The target is the transcription factor Pcc1 from Mucorales.

Target sequence: MDNKIYIEIPFPNERFASIAQQVMNVDEELRTDQVKRVITHKDNLLHVQFECYNTKMLRVAVSSFLEYLTMVTRTMEEDFNN

Starting nanobody, numbered sequentially rather than by an antibody scheme: EVQLVESGGGLVQPGGSLTLSCAASGSLSDLLIVAWYRQAPGKKRELVAGIYGEVIRLSADSVKGRFTISRDNAKNSVYLQMNSLRAEDTAVYYCAVDPRSFFGDAHWGQGTLVTVSS

Predicted structure:
Amino acid sequence: MDNKIYIEIPFPNERFASIAQQVMNVDEELRTDQVKRVITHKDNLLHVQFECYNTKMLRVAVSSFLEYLTMVTRTMEEDFNN
Amino acid sequence: EVQLVESGGGLVQPGGSLTLSCAASGSLSDLLIVAWYRQAPGKKRELVAGIYGEVIRLSADSVKGRFTISRDNAKNSVYLQMNSLRAEDTAVYYCAVDPRSFFGDAHWGQGTLVTVSS
Repeated sequence: MDNKIYIEIPFPNERFASIAQQVMNVDEELRTDQVKRVITHKDNLLHVQFECYNTKMLRVAVSSFLEYLTMVTRTMEEDFNN
Repeated sequence: EVQLVESGGGLVQPGGSLTLSCAASGSLSDLLIVAWYRQAPGKKRELVAGIYGEVIRLSADSVKGRFTISRDNAKNSVYLQMNSLRAEDTAVYYCAVDPRSFFGDAHWGQGTLVTVSS
């Protein structure tokens, strides 16, 4: 079974995508030897790749990432709209 | 309670295209996560593609660049556009929704069979 997931997140512009990449890359995974996460951006798109030993760990890693991303994007929106 | 009906499966030749549809009985606009899974004989069910909210798309490596998920909340439907089909794409495809998390307990449809063969 392939334990690799690609995620694509569009942002309003490249600056937002770059900021999101920087913020998310500060937060390290607790068990990096069991979860591999690569975050990059191209233009306004944030690209995220997850690779895990098993599907259960992949599900947890992806779910946690999406929840955290949601919080980060709300904070960015509030800061820039004021 | 959300009820799901998958459709669009069938027999298709390698290199062909097929569009799967998932019609929901409840409103999709209240659901954060909608995804397509598949299960081939003798294999575990795997995520194929998902959409988080309106714009965040997820895909398995095996289908990246070939399959595109979309949702149309006005039609209460989710679609999976499958291009460049291969024999290894043969499986039963399931639409799933999860209002709380991408990988939590999901409500599954009955599935639609896709067969890729000459």

All structures and changes in binding described here are computed predictions, not measurements.

The first variant carries S101H in the binder's CDR3, where the serine only grazes target S63. Predicted affinity is essentially unchanged, so the starting nanobody remains the best design so far. The histidine finds no lasting partner, although binder F102 now rests against target L66 and binder F103 against target I5. These added contacts bring no apparent net benefit.

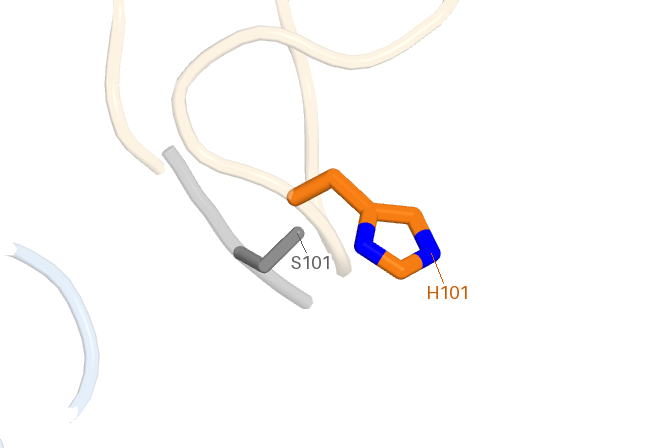
S101H, with the old binder overlaid on the new pose, the old side chain gray and the new one orange; target residues, blue in close-ups, are too distant to appear here. Each close-up shows one of several predicted models, with close polar atoms joined by dashes; a bond that most other predictions lack is treated as absent in the text.

Y52D/I56L/S59R changes three CDR2 residues. Binder Y52 lies against target L66, I56 touches target I9, and the backbone of S59 hydrogen-bonds to that of target Y6. The result is a large predicted loss, and the variant cannot be placed reliably on the target. Putting a charged aspartate beside a leucine is a plausible cost, but any of the three changes could contribute.

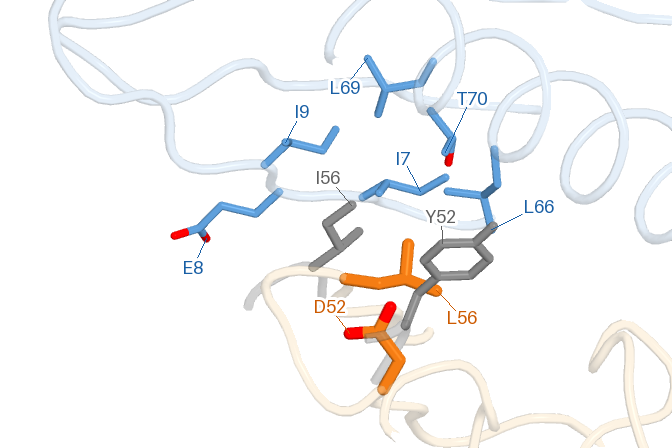
I56L and Y52D, overlaid on the earlier design's pose, with target I7, E8, I9, L66, L69 and T70.

L58V shortens a CDR2 side chain that nestles against I5 and I7 on a target strand. Predicted affinity decreases. No dependable bound structure emerges, but since valine is also hydrophobic, the result suggests that this spot needs leucine's reach or shape as well as its oily character.

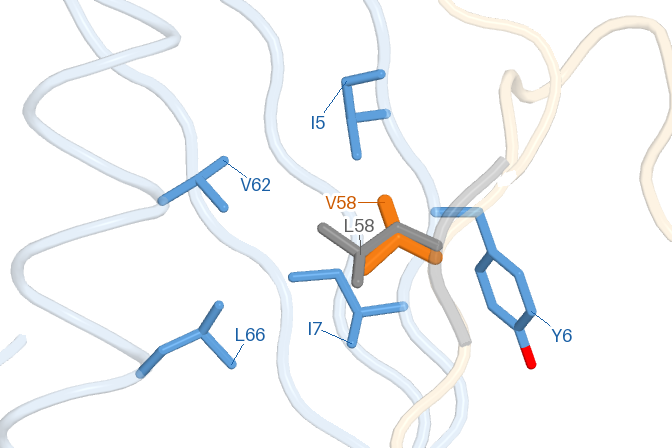
L58V beside target I5, Y6, I7, V62 and L66.

L58T/S101R replaces the same leucine, along with the serine at the edge of target S63. The calculation strongly disfavors the pair and gives no trustworthy binding geometry. Threonine is shaped like valine and would also bring a hydroxyl toward two target isoleucines, a likely mismatch, though the arginine's share is unknown.

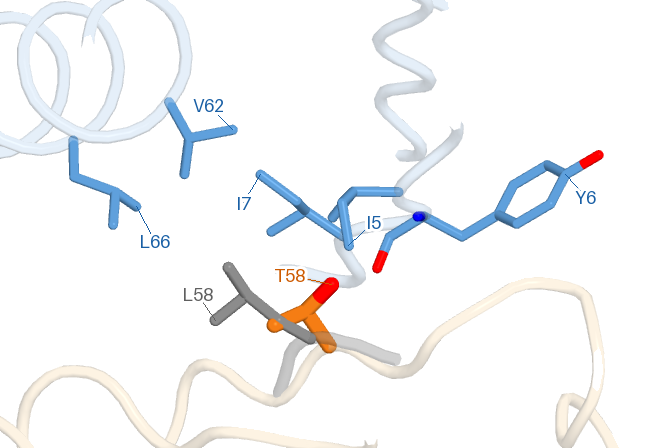
L58T, overlaid on the earlier design's pose, near target I5, Y6, I7, V62 and L66.

In L58T/S59K/F103P, the original residues meet target I5 and I7, the backbone of target Y6, and target R59 and V62, respectively. The predicted effect is strongly negative, and the position of the binder is uncertain. Removing hydrophobic side chains from both the strand and helix sides of the site may be responsible, and proline could also restrict the shape of CDR3.

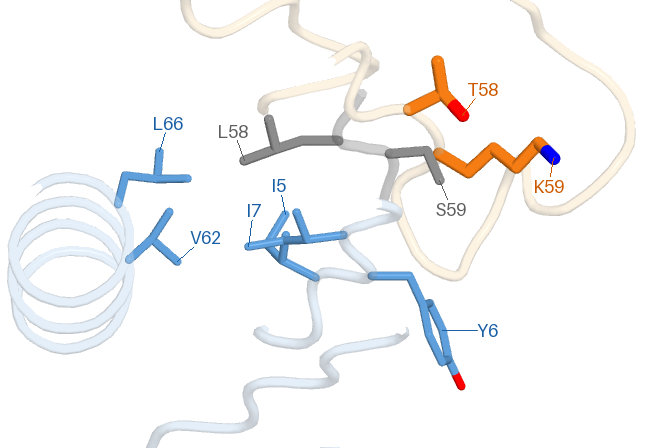
L58T and S59K, overlaid on the earlier design's pose, with target I5, Y6, I7, V62 and L66.

Y52F/I56Y/S101Y alters the binder residues that touch target L66, I9 and, lightly, S63. This combination gives a predicted loss. It removes one hydroxyl and adds two bulky rings, so crowding is possible, but there is no reliable model of the complex to show which change matters.

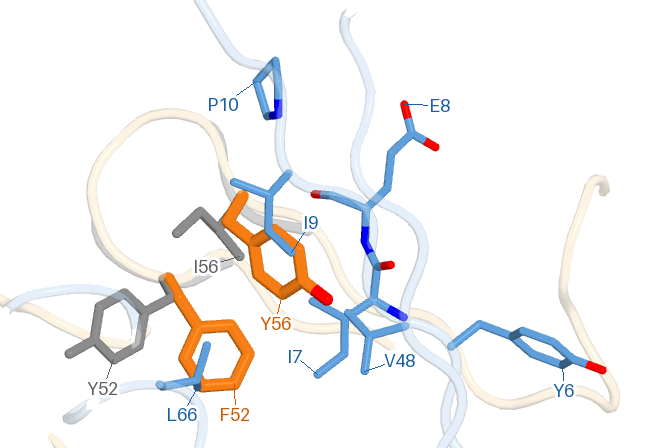
I56Y and Y52F, overlaid on the earlier design's pose, among target residues including I7, I9, P10, V48 and L66.

Y52T, on its own, exchanges the ring lying against target L66 for a small polar side chain. The change is disfavored by the calculation. Its new contacts cannot be read with confidence, but threonine is probably too short to cover the leucine as tyrosine does.

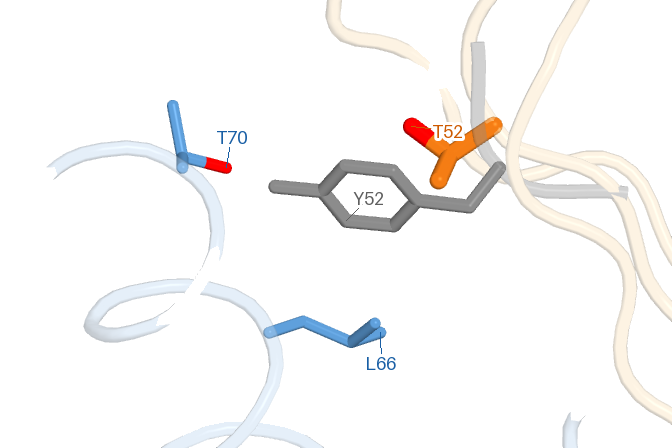
Y52T with target L66 and T70.

L58Q/F102V/F103Y spans two loops. Binder L58 sits on target I5 and I7, F102 brushes target S63 and L66, and F103 leans on target R59 and V62. Predicted affinity decreases sharply, with no convincing placement of the binder. A polar glutamine facing the isoleucines would fit the earlier losses involving position 58, although the CDR3 changes cannot be separated from it.

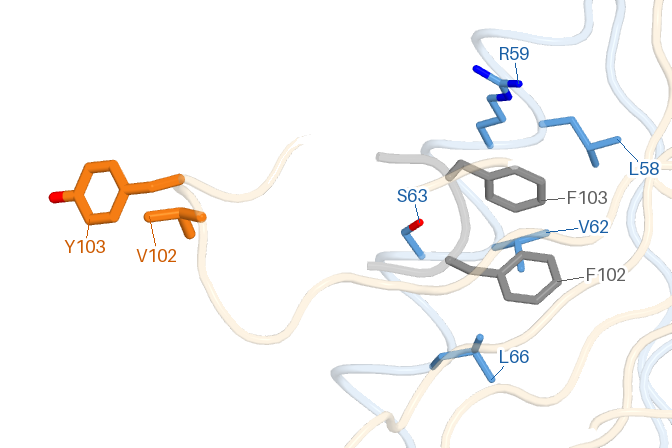
F103Y and F102V, overlaid on the earlier design's pose, with the target's L58, R59, V62, S63 and L66.

G104D adds a side chain at a CDR3 glycine that has no consistent contact with the target. The predicted effect is positive, and this variant becomes the best design so far. D104 forms a salt bridge with target R59. Because the change comes alone, the pairing of its negative carboxylate with the positive arginine is a likely explanation.

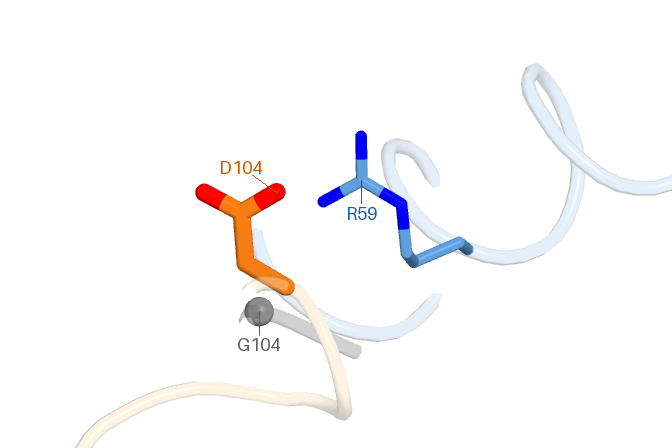
G104D with target R59.

With D104 carried forward, the next variant adds L31Y/V55T/F103S. In CDR1, L31 has no regular target partner, while V55 in CDR2 touches target P10, and F103 by now only skims target R59. The calculation favors the variant, so all three changes join the best design so far.

Y31 still has no steady contact, T55 keeps target P10, and S103 remains at the fringe of target R59. The new interaction is next door, where the backbone of binder F102 hydrogen-bonds to target S63. A smaller residue at 103 may let the loop settle differently, but no single change can be credited.

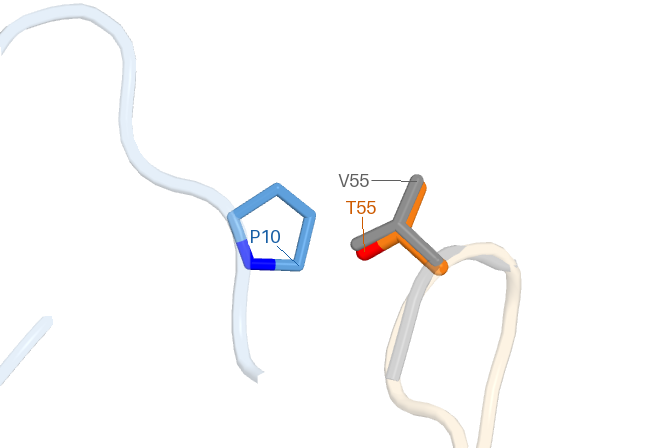
V55T beside target P10.

R57I/F102Y is made on this new background. Binder R57 pairs with target E8 through a backbone hydrogen bond, while F102 lies against target R59 and V62 and bonds to S63. The predicted loss is large. I57 preserves the backbone bond, but Y102 holds no stable contact with the target. This suggests that the added hydroxyl is poorly accommodated, though losing the arginine side chain may also matter.

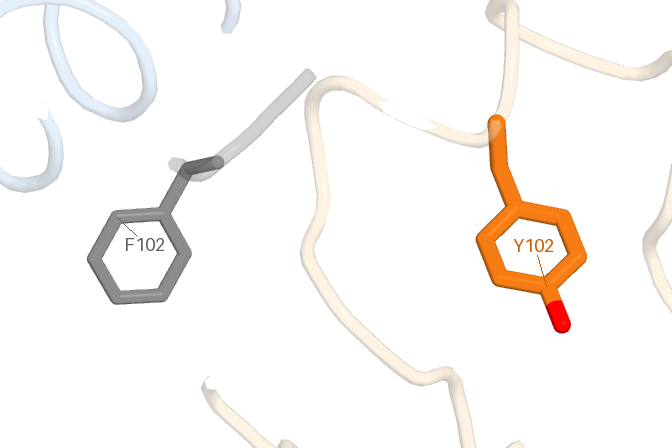
F102Y, with the old binder overlaid on the new pose and no target residue near enough to draw.

S59G removes the side chain from the binder residue whose backbone bonds to target Y6. Predicted affinity falls steeply, and the complex no longer has a well-defined arrangement. Glycine can make the same backbone bond in principle, but it is much more flexible and tends to destabilize strands. The likely lesson is that even a backbone contact depends on a side chain that helps hold the chain in shape.

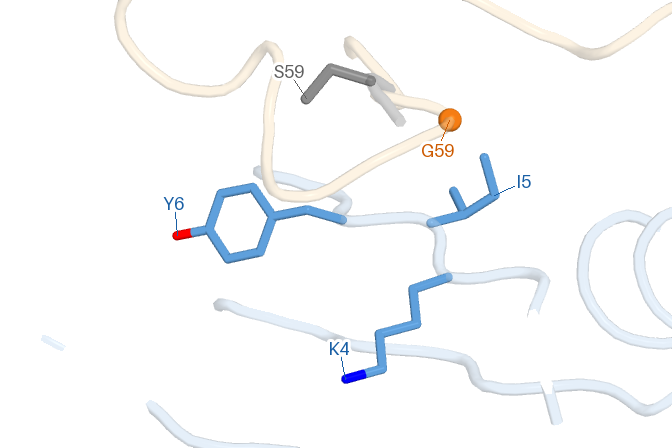
S59G, overlaid on the earlier design's pose, opposite target K4, I5 and Y6.

S101G makes the same substitution in CDR3, at the serine lightly touching target S63. The predicted effect is neutral, and the serine is kept. G101 has no persistent contact, and the bond from the binder's F102 backbone to target S63 disappears, which suggests that this bond contributes little here.

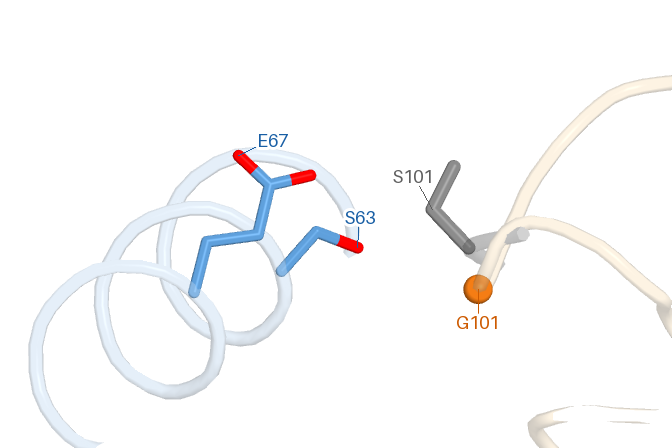
S101G near target S63 and E67.

I33T/S103T introduces two threonines, one at a CDR1 position without steady target contact and one where serine just reaches target R59. The outcome is a predicted gain, and both are carried forward in the best design so far.

Neither threonine adds a contact of its own. Instead, binder Y52 gains a hydrogen bond to target T70, and binder S101 settles against target S63 and hydrogen-bonds to it. The benefit appears indirect, perhaps through the positioning of the loops, and could come from either change or both.

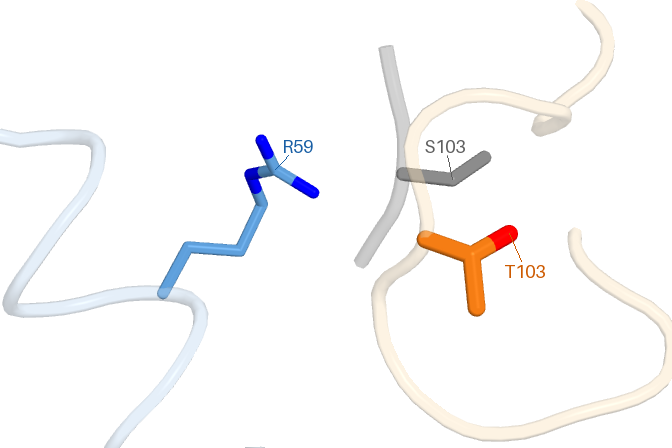
S103T with target R59.

T55W/S101N enlarges two binder residues. T55 touches target P10, and S101 in this design fits against target S63 and E67, hydrogen-bonding to both. The predicted effect is negative. W55 still meets P10, and N101 keeps the contact with S63 and the bond to E67, but not the bond to S63. Serine's compact hydroxyl may suit this spot better than an amide, though the tryptophan could carry its own cost.

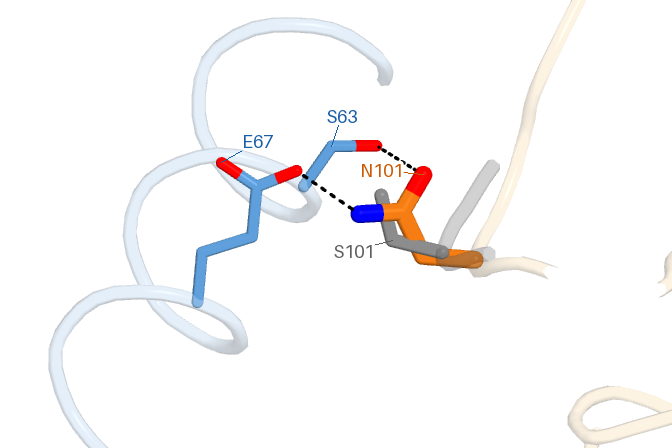
S101N with target S63 and E67.

F102L/T103L puts two leucines in CDR3. Binder F102 now spreads across target R59, V62 and L66, with its backbone bonded to R59, while T103 makes only glancing contact with that arginine. Predicted affinity decreases. L102 reaches only V62, and L103 has no lasting partner. Binder Y52 also loses its bond to target T70, and S101 its hold on target S63. The broad phenyl ring probably covers this helix better than leucine, although the change at 103 may share the blame.

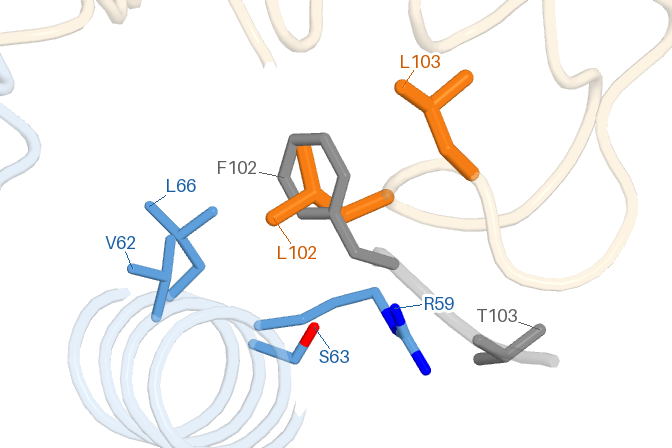
F102L and T103L with target R59, V62, S63 and L66.

Y52L replaces the tyrosine that both rests on target L66 and hydrogen-bonds to target T70. It is strongly disfavored by the calculation. Leucine still touches L66 but has no hydroxyl to offer T70. In CDR3, S101 lets go of target E67, and F102 loses its backbone bond to target R59. Hydrophobic contact alone thus seems insufficient at position 52, where tyrosine may also help keep CDR3 seated.

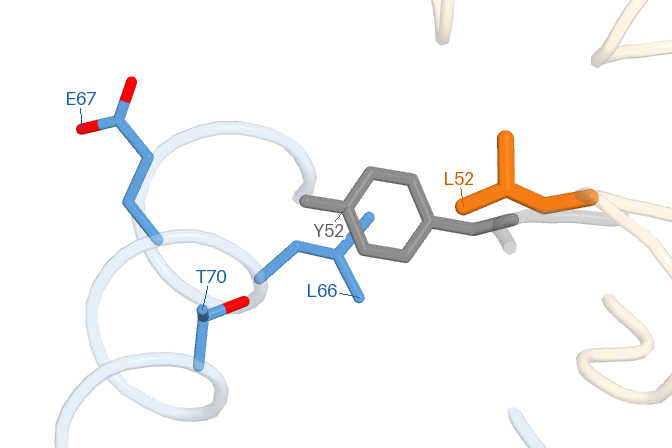
Y52L with target L66, E67 and T70.

Y52W/S59Y/T103Y places large aromatics at binder positions that meet target L66 and T70, the backbone of target Y6, and the edge of target R59. Together they bring a predicted loss. W52 touches target L66 and E67 without the T70 bond, Y59 preserves the backbone pairing, and Y103 reaches target S63. Meanwhile, binder S101 loses target E67, and F102 no longer rests on target R59. The added bulk may be displacing better-fitting contacts.

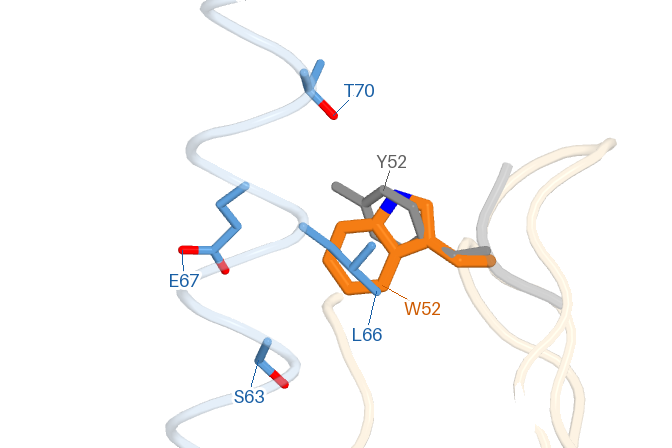
Y52W with target S63, L66, E67 and T70.

Y52R/L58I/D104L changes the tyrosine at target L66 and T70, the leucine at target I5 and I7, and the aspartate paired with target R59. The calculation disfavors this variant. R52 retains both of the tyrosine's contacts and adds a bond to the L66 backbone, while I58 keeps both target isoleucines. L104 touches R59 but cannot form a salt bridge, and binder S101 loses its bonds to target S63 and E67. These missing polar interactions are a plausible cause, though the three changes are not tested separately.

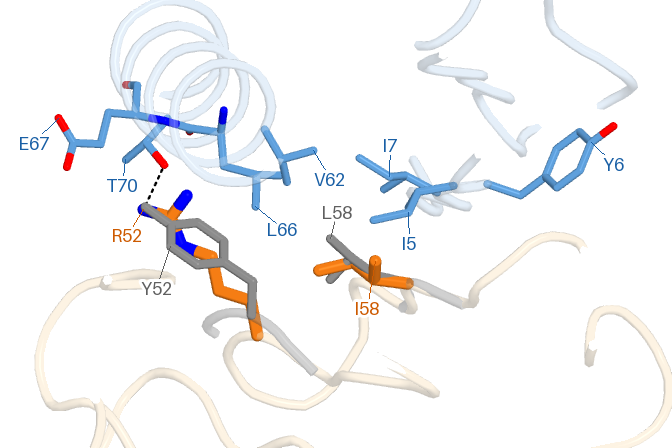
L58I and Y52R with target residues including I5, I7, L66, E67 and T70.

The best design overall carries L31Y/I33T/V55T/F103T/G104D. It shows a large predicted gain over the start, with moderate confidence in the modelled interface.

Its sequence is: EVQLVESGGGLVQPGGSLTLSCAASGSLSDYLTVAWYRQAPGKKRELVAGIYGETIRLSADSVKGRFTISRDNAKNSVYLQMNSLRAEDTAVYYCAVDPRSFTDDAHWGQGTLVTVSS

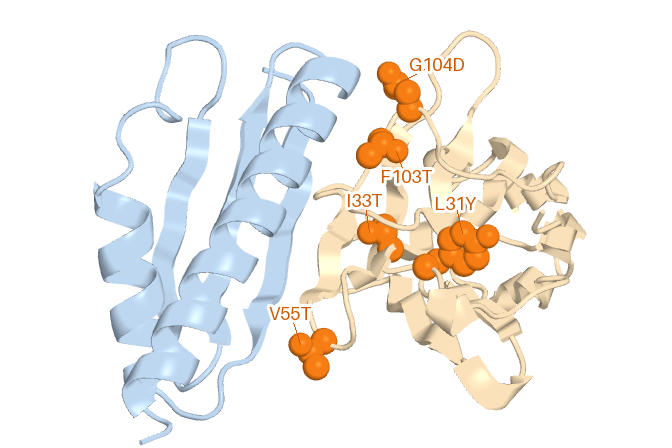
The final complex, with the target pale blue, the binder pale orange and the side chains that differ from the start as orange spheres.

The predictions favor a binder that engages both a strand and a helix of Pcc1. Along the strand, binder R57, S59 and D61 make backbone hydrogen bonds with target E8, Y6 and K4, and glycine at binder position 59 is strongly disfavored. Hydrophobic side chains accompany this pairing: L47 on target I5, I56 on target I9 and L66, and L58 on target I5 and I7. Leucine is preferred to valine at 58, and every variant with a polar residue there shows a large predicted loss, always alongside other changes. Binder T55 and K64 add contacts with target P10 and Y6.

Against the helix, the calculation favors tyrosine at binder position 52, offering a ring to target L66 and a hydroxyl to T70; every variant replacing it fares worse. In CDR3, the preferred set is a small hydrogen-bonding serine at 101 for target S63 and E67, phenylalanine at 102 across target R59, V62 and L66, and a negatively charged aspartate at 104 for target R59. Position 103 makes little contact and accommodates a small polar residue. The predictions argue against loosening the paired strand, shrinking its hydrophobic contact at 58, or adding bulk at the expense of the hydrogen bonds and salt bridge along the helix.